The target is a DUF2849 domain-containing protein from Acetobacteraceae: MKRPVRLSSGEKLVLTANRLLDGRIVWWGTGGSWEPRLAKALLLDPDGAEQVLEEAQKTSQRDGVVGIYEVAVRDTTPAEPVTVREKIRAHGPTVHPQFAVETEQ

The starting binder is a nanobody (VHH), numbered sequentially along its chain: QVQLQESGGGLVQPGGSLRLSCAASGFTSSNSVMSWVRQAPGEGREWVSSIEISDGQLWYADSVKGRFTIARDNVKNTLYLLMDSLKSDDTAVYYCAKLVLYYGYPGEMYWGQGTQVTVSS

The predicted pose of the binder on its target:
Amino acid sequence: MKRPVRLSSGEKLVLTANRLLDGRIVWWGTGGSWEPRLAKALLLDPDGAEQVLEEAQKTSQRDGVVGIYEVAVRDTTPAEPVTVREKIRAHGPTVHPQFAVETEQ
Amino acid sequence: QVQLQESGGGLVQPGGSLRLSCAASGFTSSNSVMSWVRQAPGEGREWVSSIEISDGQLWYADSVKGRFTIARDNVKNTLYLLMDSLKSDDTAVYYCAKLVLYYGYPGEMYWGQGTQVTVSS
Repeated sequence: MKRPVRLSSGEKLVLTANRLLDGRIVWWGTGGSWEPRLAKALLLDPDGAEQVLEEAQKTSQRDGVVGIYEVAVRDTTPAEPVTVREKIRAHGPTVHPQFAVETEQ
Repeated sequence: QVQLQESGGGLVQPGGSLRLSCAASGFTSSNSVMSWVRQAPGEGREWVSSIEISDGQLWYADSVKGRFTIARDNVKNTLYLLMDSLKSDDTAVYYCAKLVLYYGYPGEMYWGQGTQVTVSS
């Protein structure tokens, strides 16, 4: 079992992964498919997120995705990741982790 | 940086076999996936097969299941694609690719230069 994510009030979870074909970042959508845009992601409460994560992992080979994990987002329209690193993942270009740390504002 | 170099392509008759190799060097991570992706003339890229480095889990596209085998030599850091029962529609440039996953960061995708496979009678 992966370590649970602790959320602050007003935060939800989304699932993200990378596509095998091209490495693109995708988000688990409301229809049980992977979407290229965070705005289409299914927002999850912590109570139900573990079951959805397990279901998404079971279908990952069929869906052609790897590296599925949970991301905390603000429950806004559109949803927005709470950490700088996950904001860069959702919106920025692909960068090496050590280059991403110091420039977000 | 990660560098990938493919070899083993060539001209082969239908029903024949080839083994592709991809020598990998540079940054290594157990949280990565190595893949073969092909591109036929005038077509988009098509994912063929992958191996997850951490646990060795294998993936195959339906179009190649039962005919192609992906394998990795962990000591040499070399990826293989064993292709049997080749058909004319397997003709393509075959690329080796490495997807390095960093939780909380964008993943990085690295590509080789490709090796040509031509299946022709």

None of these binders has been made or tested, so every structure and binding outcome is a prediction.

## Candidate 1

S50D+L58R+L101D+G104R introduces charges. In the binder's CDR2 loop, S50 rests against target L20 and L58 makes a backbone hydrogen bond to Q61. In CDR3, L101 meets target N18 and V66, and the G104 backbone bonds to Y69.

Judged against the running best, here the starting design, the set confers greatly diminished predicted binding. The variant cannot be placed reliably on the target. Burying charges is costly and may be the cause.

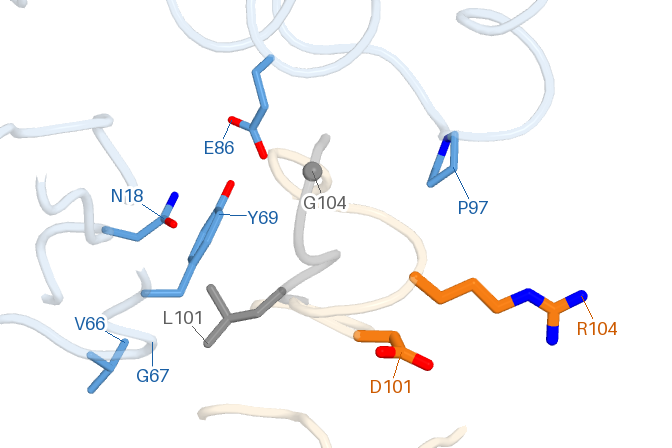
G104R+L101D on the earlier pose, with old side chains gray, new ones orange, and target residues including N18, V66 and Y69 blue. Here and below, any dashes link polar atoms that lie close in one sampled model; a bond that most other predictions lack is treated as absent in the text.

## Candidate 2

Y105W+E108L alters CDR3. Binder Y105 contacts target R85 and P97, hydrogen bonding to R85 and, through its backbone, R89. Binder E108 lies against target H96.

Adding the pair should make binding about the same, so it is set aside. W105 loses the R85 hydrogen bond but keeps the R85 packing and R89 bond, while L108 grazes target V95. The tyrosine hydroxyl seems dispensable.

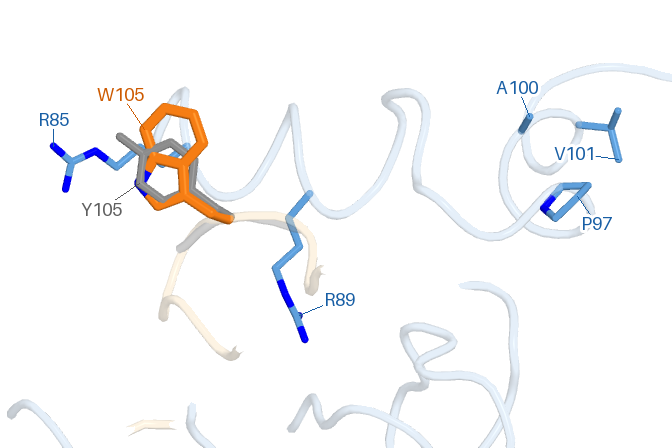
Y105W near target R85, R89 and P97.

## Candidate 3

L58I+W59Y+Y103E+G104N spans two loops. Binder L58 and W59 meet target Q61, W59 also covers L20, and binder Y103 and G104 engage target Y69.

The call is that predicted binding is sharply down. No dependable complex emerges, so either loop could be responsible.

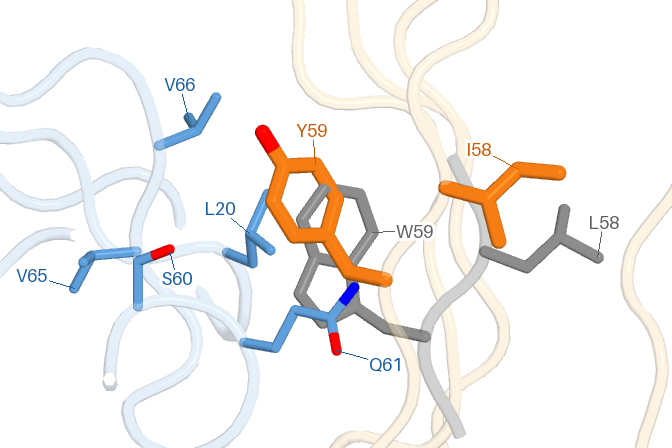
W59Y+L58I near target L20 and Q61.

## Candidate 4

In Y102R+P106E+G107A+M109A, binder Y102 has no stable partner to start with. P106 sits against target I25 and R89, G107 brushes N18, and M109 contacts D22.

As a result of these substitutions, predicted affinity is lost. The binding geometry is uncertain, though trimming methionine to alanine plausibly removes useful packing.

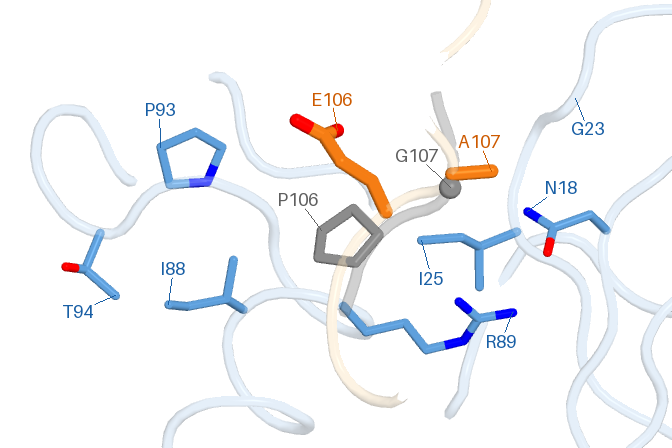
P106E+G107A near target N18, I25 and R89.

## Candidate 5

S35N+S50T enlarges two binder serines beside target L20, which S50 contacts and S35, in CDR1, only skims.

If the pair is introduced, the predicted verdict for binding is severe impairment. The model finds no convincing placement, perhaps because the space around L20 is too tight for one or both larger side chains.

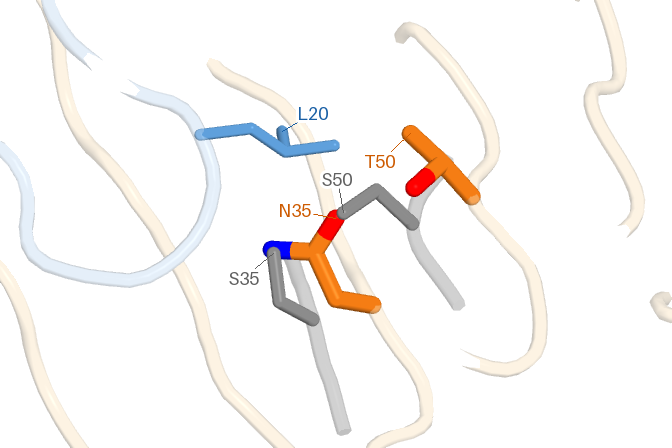
S35N+S50T beside target L20.

## Candidate 6

V33L+Y103H+E108V+M109A changes V33 in CDR1, which touches target L20 and V66, plus the CDR3 residues facing target Y69, H96 and D22.

Against the running best, the set confers much weaker predicted binding. With no trustworthy structure, crowding at L20 and loss of methionine packing are only possible explanations.

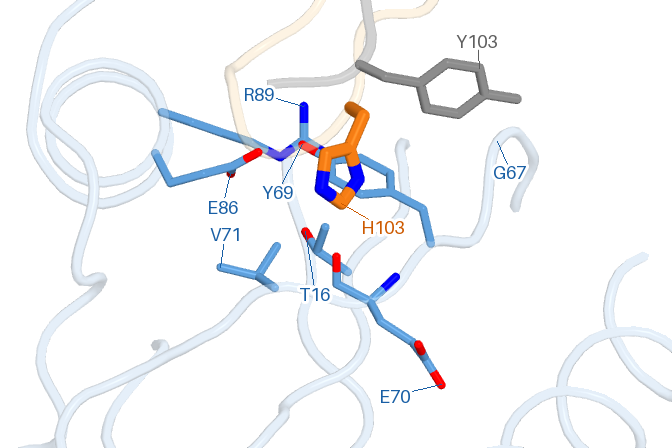
Y103H on the earlier pose, near target Y69 and E86.

## Candidate 7

G104N+M109L replaces the glycine bonded to target Y69 and the methionine against target D22.

Adding these should make binding far weaker, and the new contacts are unresolved. Asparagine may be too polar for its surroundings, or branched leucine may fit poorly where flexible methionine lies.

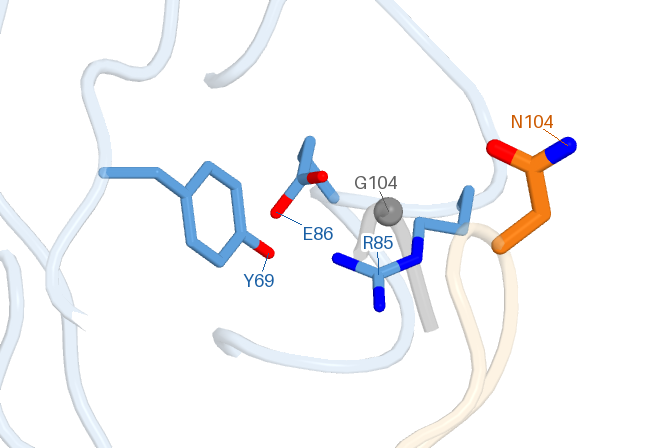
G104N near target Y69, R85 and E86.

## Candidate 8

Y102W+Y103R+G104Y+Y105F rewrites the CDR3 stretch that meets target Y69, R85, R89 and P97.

Here the call for predicted binding is flat, and the starting design stays. The binder shifts: R103 keeps target Y69, forms a salt bridge with E86 and makes a backbone bond to R89. Y104 leans on target R85 and E86, F105 reaches I88 and F99, and W102 grazes R89. Binder G107 gains a backbone bond with target G23. These contacts apparently offset those lost, so position 104 need not be glycine.

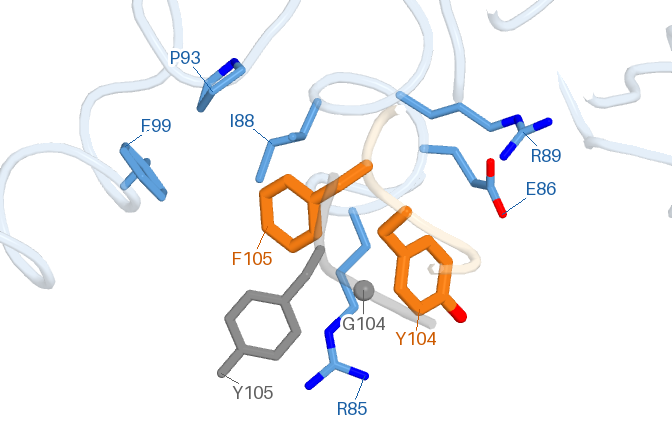
Y105F+G104Y near target R85, E86 and I88, with the old binder on the new pose.

## Candidate 9

S35T+Y102L changes a binder serine that skims target L20 and a tyrosine without lasting contacts.

Predicted affinity is neither gained nor lost, and neither substitution is kept. T35 still skims L20, L102 brushes target R89, and binder framework residue V37 now meets target L21. Both substituted positions seem to allow some variation.

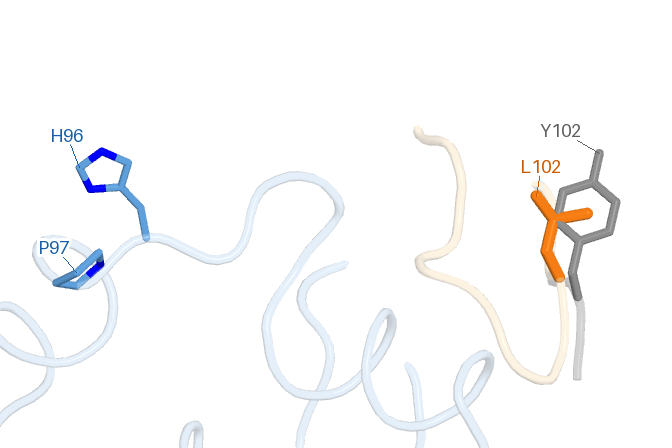
Y102L near target H96 and P97.

## Candidate 10

W59S+G107Y removes the binder's ring over target L20 and Q61, and adds one where glycine brushes target N18.

With the pair introduced, the predicted verdict is essentially no change, so it is dropped. S59 retains only Q61, and Y107 grazes target H96 and F99. The binder moves, bringing its W47, E52 and D62 against target G64, V66 and R62, respectively. That may compensate as binder L58, L101 and Y103 lose contacts.

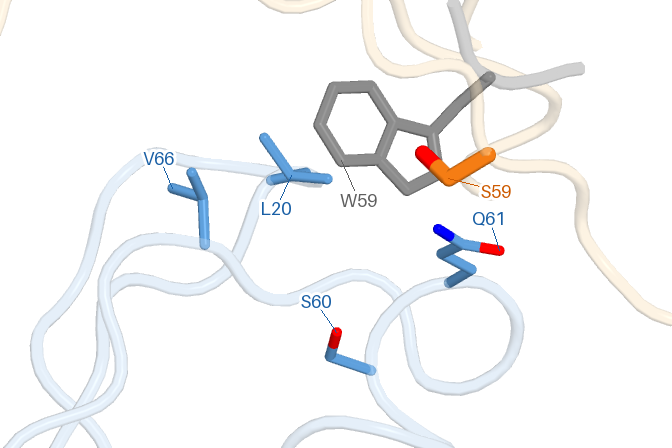
W59S near target L20, Q61 and V66.

## Candidate 11

W59S+Y103E removes the same tryptophan and puts an acid in place of the binder tyrosine lying on target Y69.

Relative to the running best, this confers greatly diminished predicted binding, with no reliable placement. Since W59S is tolerated alongside G107Y, suspicion falls on E103, which nearby target E86 could repel, but its effect is not isolated.

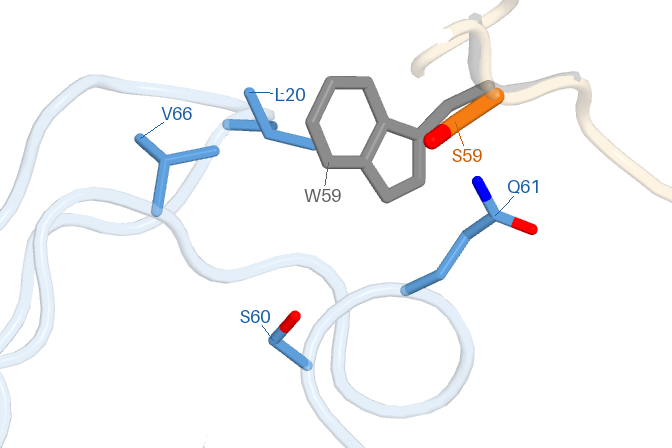
W59S on the earlier pose, near target L20 and Q61.

## Candidate 12

L99E+Y102I+E108H+M109D changes the unengaged binder Y102 along with L99, E108 and M109, which touch target G23, H96 and D22, respectively.

Adding the set should make binding much weaker. The complex is unresolved, but new acids near target D22 would plausibly be repelled while also removing nonpolar packing.

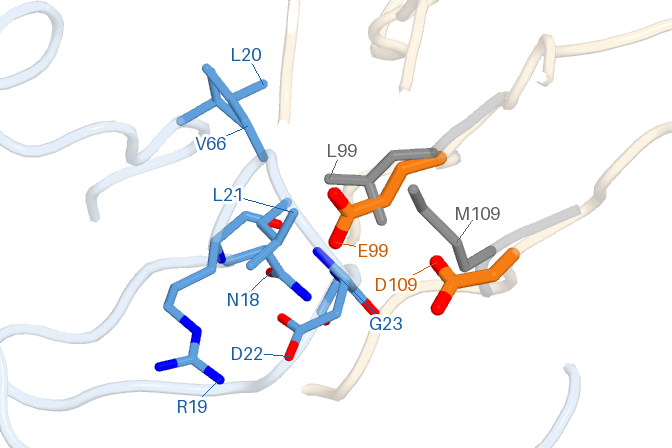
L99E+M109D on the earlier pose, near target D22 and G23.

## Candidate 13

L58P+Y103F+G104D+Y105L alters binder residues whose backbones bond to target Q61, Y69 and R89, plus the Y103 ring against Y69.

The call is a steep fall in predicted binding, and no clear arrangement emerges. Proline might distort CDR2, or D104 might sit unfavorably near target E86.

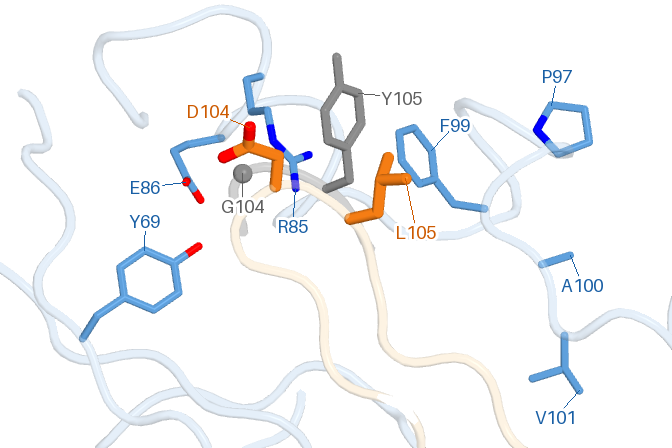
Y105L+G104D near target Y69, R85 and E86.

## Candidate 14

Y102L+P106D replaces the unengaged tyrosine and the binder proline against target I25 and R89.

Predicted affinity is neither gained nor lost, leaving the starting design in place. L102 stays free, while D106 contacts target R24 and hydrogen bonds to the I25 backbone. Binder V37, Y60 and L99 gain contacts, but G104 loses its bond to target Y69 and Y105 its packing with R85. The trade appears even.

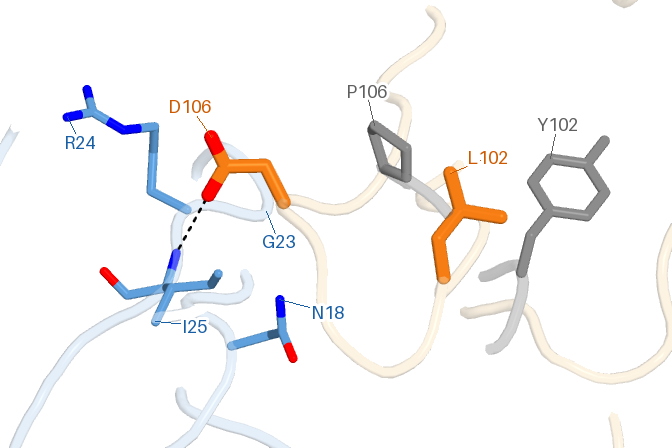
P106D+Y102L near target R24 and I25, with the old binder on the new pose.

## Candidate 15

G107T+E108D enlarges the binder glycine brushing target N18 and shortens the acid against target H96.

If the pair is introduced, the predicted verdict is improvement, and it becomes the running best. The T107 backbone bonds to target H96, while D108 grazes H96 and F99. The binder shifts, so that its V37 meets target L21, W47 meets G64, and W59 hydrogen bonds to the V65 backbone. Binder V33 and L101 leave target V66, and Y103 leaves Y69. The benefit may come from this overall reseating.

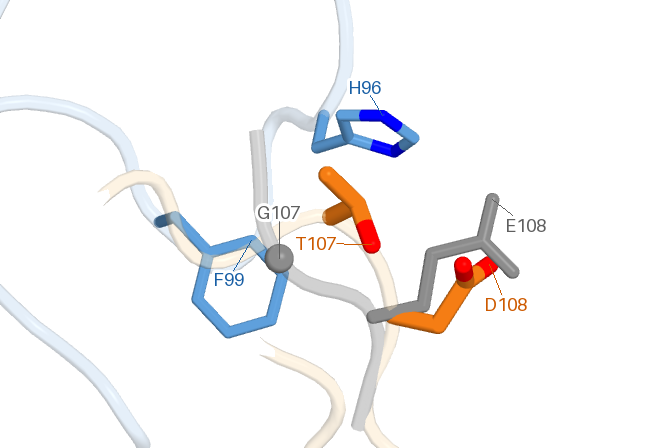
G107T+E108D near target H96 and F99, with the old binder on the new pose.

## Candidate 16

Y102R+G104P+P106D+T107G keeps D108 and restores glycine at 107. In the running best, binder Y102 is free, the G104 backbone bonds to target R89, P106 touches target G23, I25 and F99, and T107 bonds to H96.

Judged against that design, the set confers greatly improved predicted binding and is kept. P104 nestles against target R85 and I88. D106 contacts target R24 and I25, bonding to the I25 backbone, and G107 pairs backbone to backbone with target G23. R102 has no stable partner. Binder L99, L101 and Y103 gain packing, while Y105 gives up contacts with target R85 and R89.

Proline may stiffen the loop in a useful shape, and aspartate suits the neighboring positive R24. No substitution earns sole credit, since they arrive together.

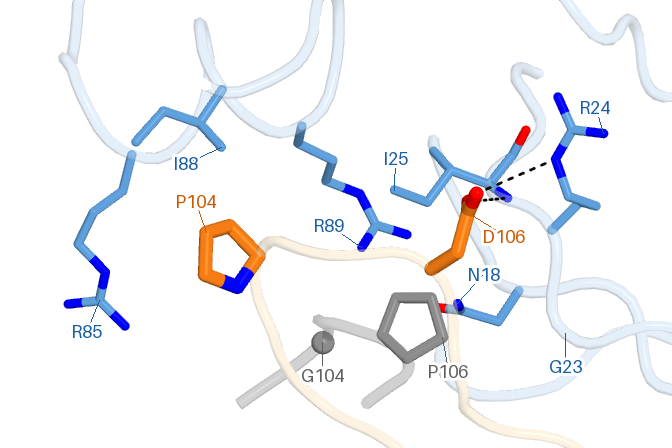
P106D+G104P near target R24, I25, R85 and I88.

## What the predictions favor

The best design overall is candidate 16, carrying Y102R+G104P+P106D+E108D relative to the start: QVQLQESGGGLVQPGGSLRLSCAASGFTSSNSVMSWVRQAPGEGREWVSSIEISDGQLWYADSVKGRFTIARDNVKNTLYLLMDSLKSDDTAVYYCAKLVLRYPYDGDMYWGQGTQVTVSS

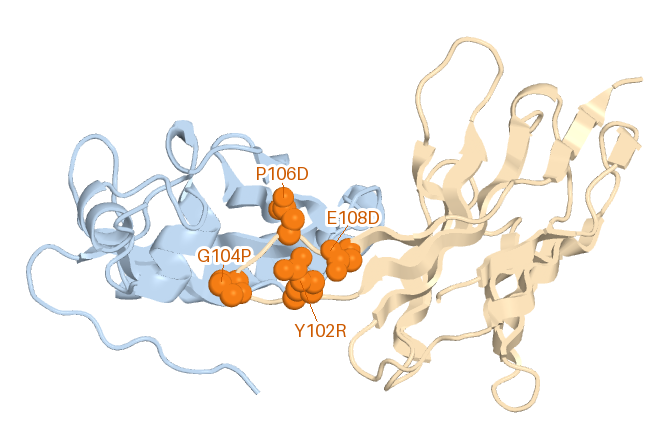
The final complex, with the target pale blue, the binder pale orange and side chains that differ from the start as orange spheres.

The predictions favor a largely nonpolar cradle for target L20 and L21, built from binder V33, V37, W47, W59 and L99 around a small S50. Beside it, the binder's L58 and Y60 backbones bond to target Q61, L101 covers N18 and V66, and M109 lies against D22.

In CDR3, they favor tyrosine at 103 against target Y69, R85 and E86, proline at 104 and an aromatic ring at 105 around I88, and aspartate at 106 with glycine at 107 to engage the target backbone at I25 and G23. Binder positions 102 and 108 accept varied side chains.

They disfavor larger residues at binder position 50, acids at 99, 101 or 103, asparagine or a charge at 104, and replacing M109. Each of these cautions is inferred from substitutions made in combination.